Editing a nanobody against a lancelet THD protein

The target is a THD domain-containing protein from the lancelet Branchiostoma floridae, and the sequence here may be just one domain of it. The site of interest lies mostly on strands, with a few loop residues alongside.

Target sequence: MRHKRGHLIIPTDGLYFIYSQLYYRFLNPKQTQSKTYQLIHYTFKQNSYPKPLQIMKSARNTCWSKNVEFGLYTSYQGGVFRLQRGDKIWVAVSNMSMVCLEETSSYFGAFMI

Starting nanobody (VHH): QVQLVESGGGLVQAGDSLRLSCAASGLDFSTLFMGWFRQAPGREREFVASIFPNGGPTYGTDSVKGRFAISRDNAKNTMYLQMNSLKPEDTAVYYCAAGPAKGFYFSDLYWGQGTQVTVSS

Co-folded model of the target and the binder:
């Protein structure tokens, strides 16, 4: 299960640093037993070939006791990649309902080296 | 007007330490993604290290892992690069750079003027 908020289009062949932050917040006011959630943070690349390539993945299992009403977690990604003009880069998540999309809480960018 | 100013470079011996500083003005420092880059004579600029705002993780290229540490002090609008166990191969002009840590977009980096680091054997 993945979500794409938008994508970057690479303007020039070169070496890029790609970074993102996702801020998760869970609300479980009436949980009757402990539950485990899997939180996966992806970065994808797609060139002119139609199949996207996963270039970064971060995963966390989170377990909540039945007495915990909410939890917070921040996931970070960063890496250096050689990219070509026209490549599309985007971030995806396993569970978008938990992500805070306020622009300083969850964000995504790239810069050429 | 945005300005990034590096300082702390100099001539040192192999094995010595230096601490570089990058002072930022004209932007909200606490919202910046920042990094250090270096360029040796006749070579392309290369990535050294980067740091997320808000106490997030740092990243460093393999050739400096374990020797260089990037940090920031948001109260002083300053990013640092602590360089330990310096080698002649670390000789370069070191640049700081900054970009936005918000939204979903591509932008130009702001760049400093550079500070020279020279490591003699």
């Amino acid at each position: 299960m993945r979500h794409k908020r938008g994508h970057l289009i690479i303007p020039t062949d070169g070496l890029y640093f790609i970074y993102s932050q996702l801020y998760y917040r869970f609300l479980n006011p009436k949980q009757t037993q402990s539950k485990t959630y899997q939180l996966i943070h992806y970065t994808f690349k797609q060139n002119s070939y139609p199949k996207p390539l996963q270039i970064m993945k971060s995963a966390r299992n989170t377990c909540w006791s039945k007495n915990v009403e909410f939890g917070l977690y921040t996931s970070y990604q960063g890496g250096v990649f050689r990219l070509q003009r026209g490549d599309k880069i985007w971030v995806a998540v396993s569970n978008m309902s938990m992500v805070c999309l306020e622009e300083t809480s969850s964000y995504f960018g790239a810069f050429m080296i | 007007q945005v300005q990034l100013v590096e300082s702390g470079g100099g001539l040192v011996q192999a094995g010595d330490s230096l601490r570089l500083s990058c002072a930022a003005s004209g932007l909200d420092f606490s919202t910046l993604f920042m990094g250090w880059f270096r360029q040796a004579p006749g070579r392309e600029r290369e990535f050294v290290a980067s740091i997320f705002p808000n106490g997030g993780p740092t990243y460093g290229t393999d050739s400096v892992k374990g020797r260089f540490a990037i940090s920031r002090d948001n109260a002083k609008n300053t990013m640092y690069l602590q360089m330990n166990s310096l080698k002649p191969e670390d000789t370069a002009v070191y640049y700081c750079a900054a970009g936005p840590a918000k939204g979903f977009y591509f932008s130009d980096l702001y760049w400093g003027q550079g500070t020279q680091v020279t490591v003699s054997s």

Every structure here, and every gain, loss or tie, is a computational estimate rather than a measurement. Residues are numbered sequentially along each chain, without an antibody scheme. All edits are to the binder, and each trial is compared with the parent, the best design so far. The first parent is the starting nanobody, which cannot be placed reliably on the target.

Problem 1. Do F52G and G56F, both in CDR2, leave predicted binding better or worse than the parent's?

Solution. Worse. Neither design has a dependable pose, so contacts cannot explain the drop.

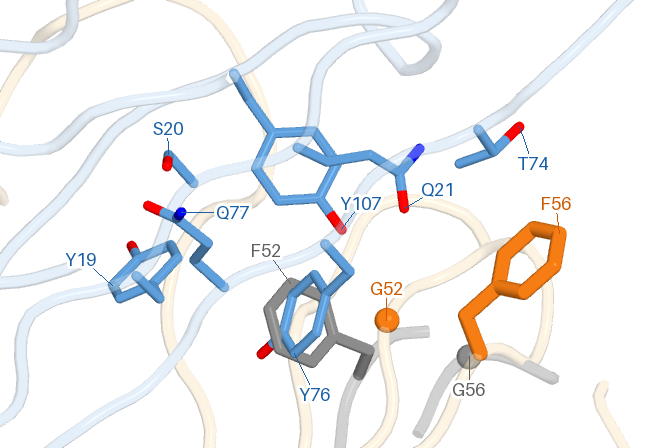
F52G and G56F near target Y19, Q21 and Y76, with old side chains gray, new ones orange and target residues blue. Only one of the repeated predictions is pictured each time, with dashes for its possible hydrogen bonds; a bond that most other predictions lack is treated as absent in the text.

Problem 2. Is F52N in CDR2, with F106L in CDR3, positive, negative or null for predicted affinity?

Solution. Negative, most likely. Two aromatic rings are gone, but with placement still uncertain the cause is unknown.

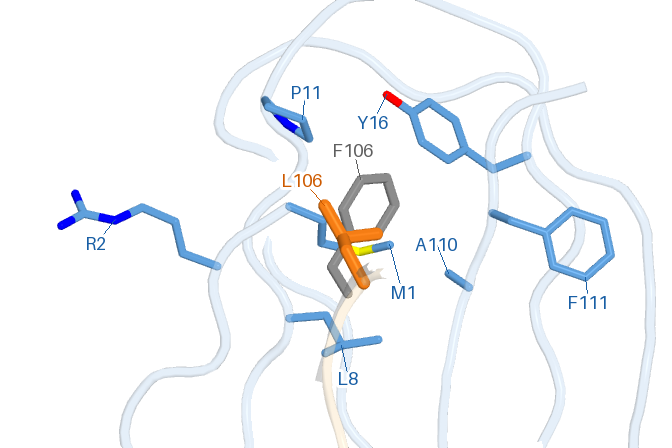
F106L near target L8, P11, Y16 and A110.

Problem 3. Do F52M in CDR2 and G103N in CDR3 strengthen or weaken the modelled complex?

Solution. They weaken it. Again there is no trustworthy interface to inspect, and the starting design remains the parent.

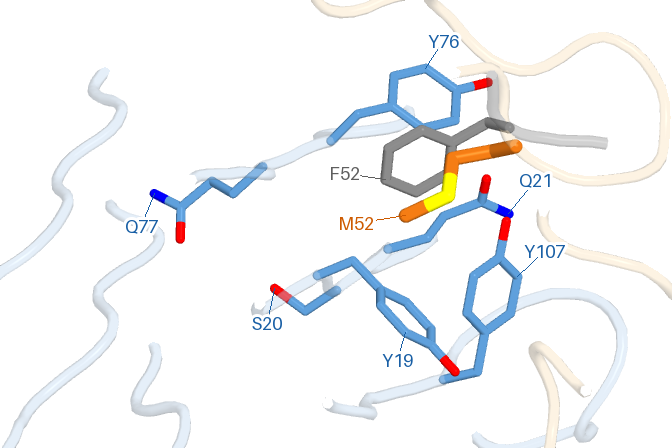
F52M near target Y19, Q21 and Y76.

Problem 4. Is predicted binding better or worse with G99V and F104V in CDR3?

Solution. Far better, and both edits are carried forward. A credible pose appears, with V104 against target L8 and F108, and V99 grazing target Y19. A compact hydrophobic group may fit at 104, and replacing glycine may steady the loop, but the two effects cannot be separated.

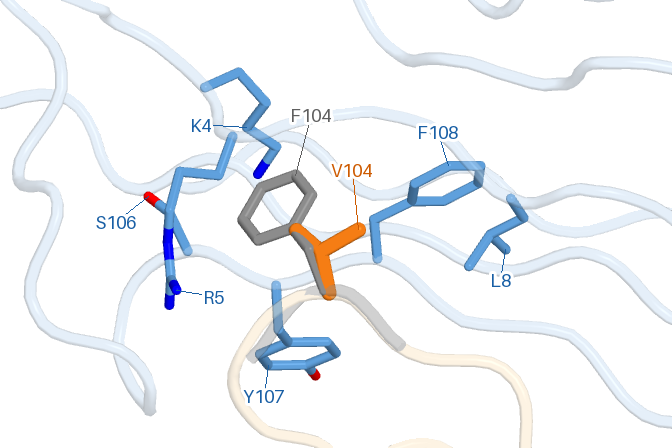
F104V near target L8, Y107 and F108.

Problem 5. In CDR3, G103 forms backbone hydrogen bonds with target E103 and F108, and F106 rests on target P11, Y16 and A110. Are G103F and F106I positive, negative or null for predicted affinity?

Solution. Negative, most likely. F103 only brushes target F108 and G109, without those bonds, while I106 meets target L8, I10 and P11. The backbone pairing may need glycine's small size and flexibility.

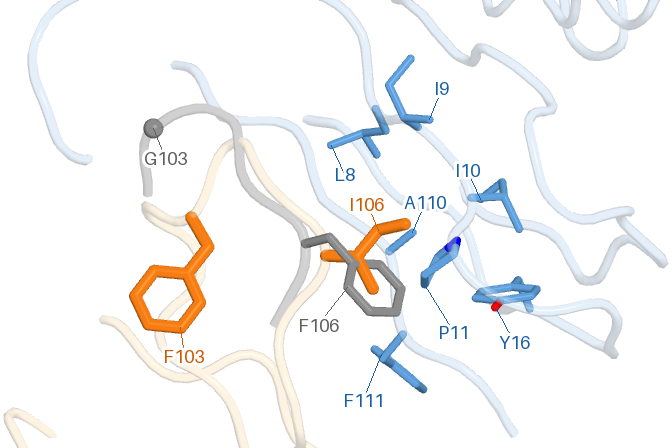
G103F and F106I with target L8, I10, P11 and Y16.

Problem 6. T58 in CDR2 has no lasting contact, and A101 in CDR3 touches target Y107. Do T58I and A101V strengthen or weaken the modelled complex?

Solution. They strengthen it, and both are kept. I58 lies on target Y76, Q77 and G78, while V101 reaches target Y19 as well as Y107. Larger nonpolar groups plausibly cover these tyrosines better. Elsewhere, binder E44 gains a salt bridge to target R82, binder F47 trades target I113 for V80, and binder F52 adds target Q21. Binder P57 and Y59 lose target Y76 and F17, respectively.

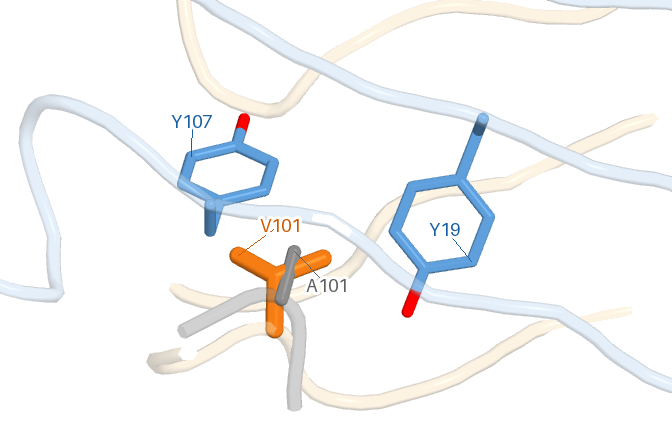
A101V with target Y19 and Y107.

Problem 7. Binder V99 sits against target Y19 and F111, and V101 against target Y19 and Y107. Do V99T and V101Q make predicted binding better or worse?

Solution. Worse. T99 only skims its partners, Q101 keeps just target Y107, and binder G103 loses its backbone bonds. Binder K102 also leaves target E103. Polar groups probably suit this aromatic patch poorly, loosening the neighbouring loop.

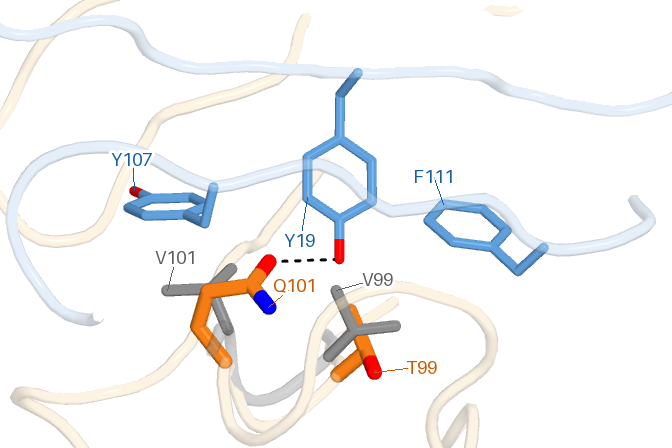
V99T and V101Q with target Y19, Y107 and F111.

Problem 8. Binder F52 contacts target Y19, S20, Q21, Y76 and Y107, while I58 covers target Y76 through G78. Are F52N and I58F positive, negative or null for predicted affinity?

Solution. Strongly negative, most likely. The binder no longer has a reliable placement. Asparagine may fail to replace the ring's broad packing, phenylalanine may crowd position 58, or both.

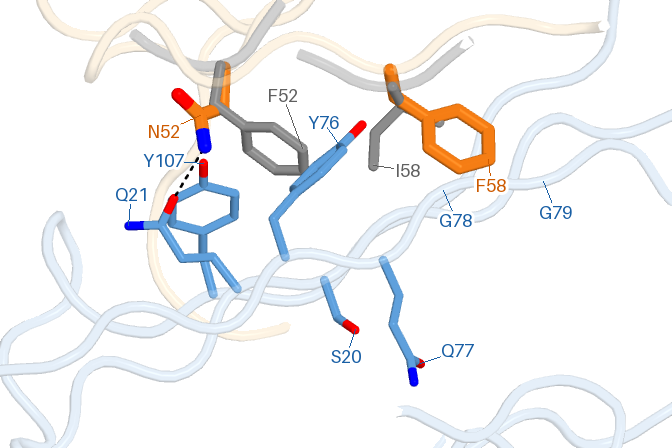
F52N and I58F near target Q21, Y76, Q77 and G78.

Problem 9. In CDR3, P100 grazes target Y19, and F106 lies across target L8 through P11, Y16 and A110. Do P100A and F106Y strengthen or weaken the modelled complex?

Solution. They do neither, so the parent stays. A100 has no persistent contact, and Y106 retains only target P11. The contacts do not explain why losing so much packing costs so little.

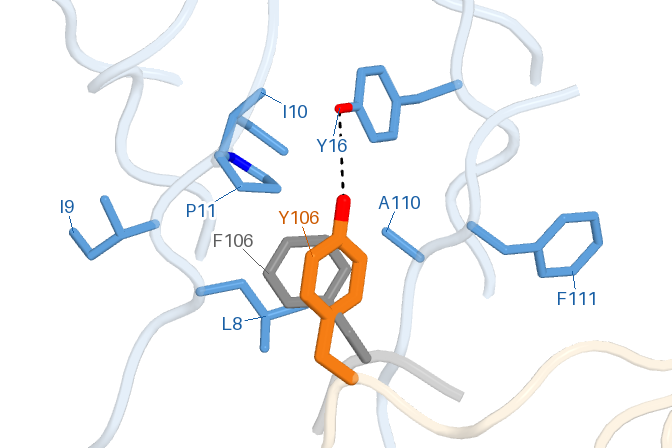
F106Y near target L8, P11, Y16 and A110.

Problem 10. Binder F52 spans target Y19 through Q21, Y76 and Y107, while G56 brushes target Y76. Is predicted binding better or worse with F52L and G56M?

Solution. Far worse. L52 holds only target Y76, which M56 scarcely reaches. Binder N54 loses its hydrogen bond and packing with that tyrosine, binder S50 bonds to it instead, and binder F33 shifts onto it from target Y19. Leucine seems unable to bridge the patch as the flat ring does, though methionine may contribute.

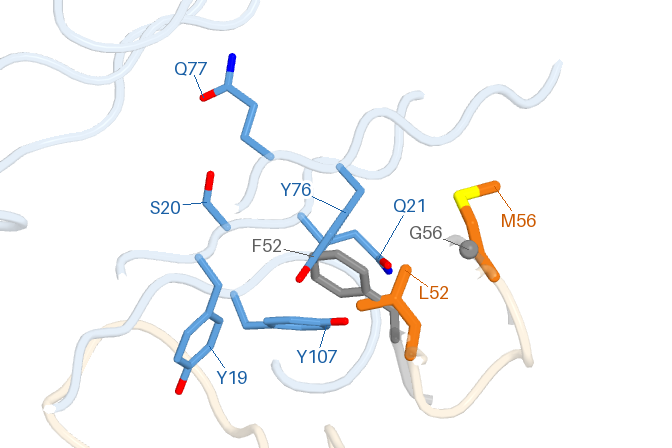
F52L and G56M near target Y19, Q21, Y76 and Y107.

Problem 11. Beside binder F52 and its cluster of target tyrosines, N54 touches and hydrogen bonds to target Y76. Are F52P and N54F positive, negative or null for predicted affinity?

Solution. Very negative, most likely. No convincing pose remains. The edits remove the ring at 52 and the hydrogen-bonding amide at 54, and proline may also distort CDR2.

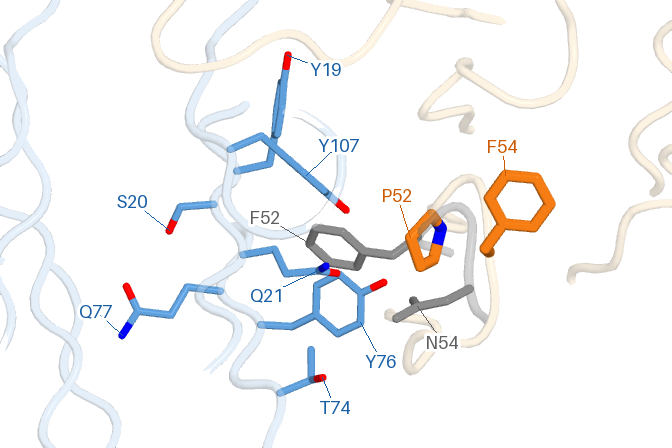
F52P and N54F near target Y19, T74 and Y76.

Problem 12. F33 in CDR1 rests on target F17, Y19 and F111, and binder G56 lightly touches target Y76. Do F33P and G56R strengthen or weaken the modelled complex?

Solution. They weaken it greatly, leaving the pose uncertain. Lost aromatic packing at 33 or a bulky charge at 56 could be responsible.

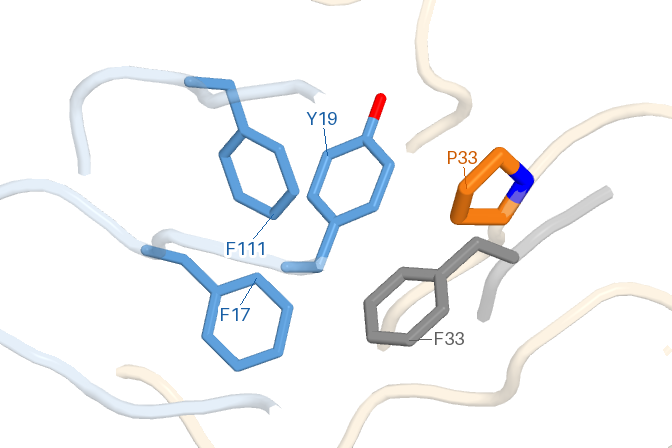
F33P with target F17, Y19 and F111.

Problem 13. Binder F33 touches target F17, Y19 and F111, and K102 in CDR3 leans on target E103. Do F33W and K102G leave predicted binding better or worse?

Solution. Better, and this becomes the parent. W33 presses on target F17 and F111, G102 skims target E103 and Y107, and binder S107 gains a backbone hydrogen bond with target A110. The larger ring may suit the two phenylalanines, or glycine may let CDR3 settle against the strand.

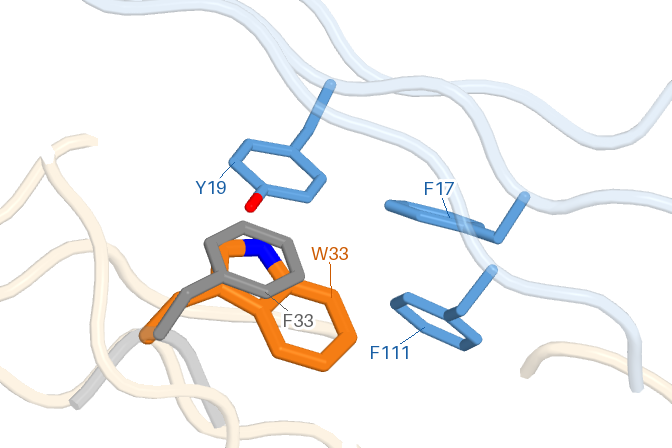
F33W with target F17, Y19 and F111.

Problem 14. Binder F106 covers target L8 through P11 and A110. Its neighbour S107 touches target Y19 and hydrogen bonds to both that residue and the target A110 backbone. Are F106L and S107N positive, negative or null for predicted affinity?

Solution. Null, most likely, and the parent is retained. L106 keeps target L8, P11 and A110. N107 preserves serine's contacts except the side-chain bond to target A110, while binder V99 loses its packing on target Y19. These similar replacements apparently preserve enough of the interface.

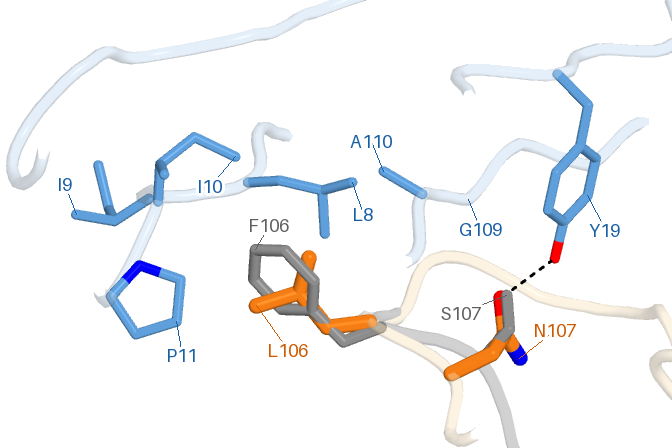
F106L and S107N near target L8, P11, Y19 and A110.

Problem 15. In CDR3, V104 nestles against target L8 and F108, and L109 against target F111. Do V104E and L109Y strengthen or weaken the modelled complex?

Solution. They weaken it sharply, and the binder cannot be placed with confidence. Burying a charge among nonpolar residues is a likely cost, although tyrosine may also fit poorly at 109.

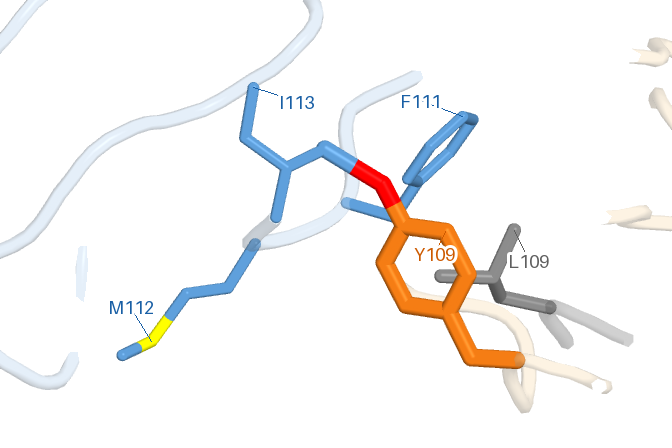
L109Y with target F111, M112 and I113.

Problem 16. Binder G56 grazes target Y76, and F106 lies on target L8 through P11 and A110. Is predicted binding better or worse with G56S and F106P?

Solution. Far worse, with no dependable pose. Proline may disrupt the backbone pairing that binder Y105 and S107 make with the target. Position 56 may also need glycine's flexibility.

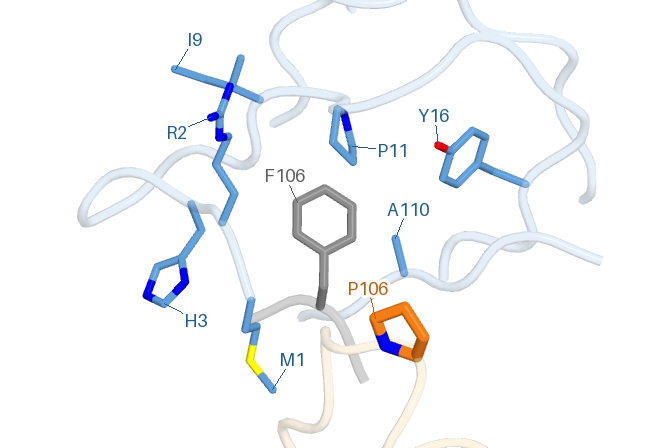
F106P, overlaid on the parent's pose, near target I9, P11, Y16 and A110.

Problem 17. S50 in CDR2 just reaches target F17, and binder L109 rests on target F111. Are S50R and L109V positive, negative or null for predicted affinity?

Solution. Strongly negative, most likely. The placement becomes unreliable. Arginine may be too long and charged for the space near target F17, and valine may fall short of target F111.

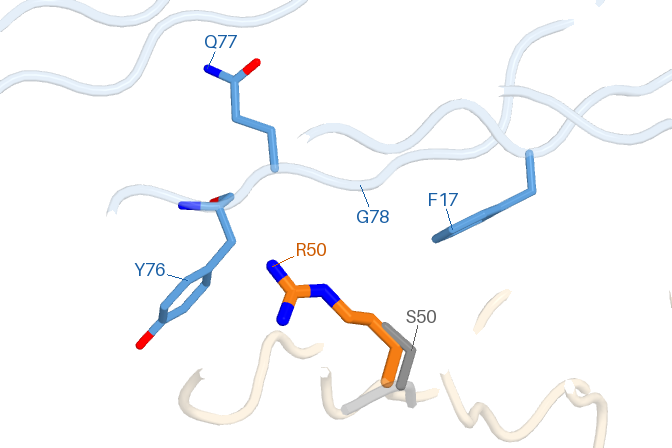
S50R near target F17, Y76, Q77 and G78.

Problem 18. G55 in CDR2 brushes target Y76, and binder S107 hydrogen bonds to target Y19 and A110. Do G55A and S107R strengthen or weaken the modelled complex?

Solution. They weaken it. A55 settles on target Y76, but R107 loses the hydrogen bonds and only grazes target A110 and F111. Binder F106 gains target Y16, while binder F37 loses target F17 and F111, and binder F52 loses target S20. Arginine is probably too large for a spot that accepts serine or asparagine.

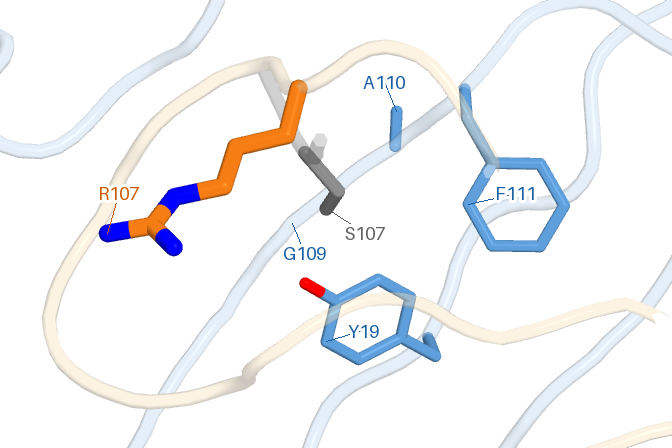
S107R with target Y19, G109, A110 and F111.

The best design overall comes from trial 13 and carries F33W, T58I, G99V, A101V, K102G and F104V. It has a confidently modelled interface and is predicted to bind far better than the start.

Final sequence: QVQLVESGGGLVQAGDSLRLSCAASGLDFSTLWMGWFRQAPGREREFVASIFPNGGPIYGTDSVKGRFAISRDNAKNTMYLQMNSLKPEDTAVYYCAAVPVGGVYFSDLYWGQGTQVTVSS

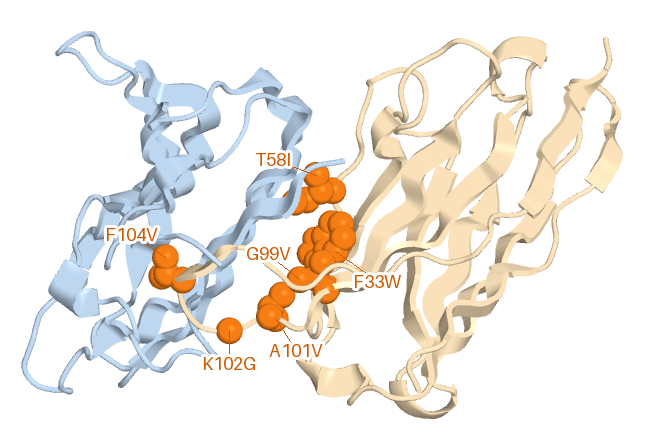
The whole final complex, with the target pale blue, the binder pale orange and side chains that differ from the start as orange spheres.

What does this target want from a binder? The predictions favor nonpolar cover for its aromatic strands, though paired edits leave individual contributions uncertain. Binder W33, L109 and framework F37 and F47 cover the patch around target F17 and F111, while binder F52 bridges target Y19, Y76 and Y107. Branched hydrophobic side chains suit binder positions 58, 99, 101 and 104.

Polar contacts complete the modelled interface. Binder G103, Y105 and S107 pair with the target backbone, binder N54 bonds to target Y76, and binder E44 meets target R82. The predictions favor glycine at binder 103 and a small polar residue at 107, while 106 tolerates phenylalanine, tyrosine or leucine. They disfavor the variants that replace binder F52 or G56, put polar groups at 99, 101 or 104, introduce proline at 33, 52 or 106, or place arginine at 50, 56 or 107.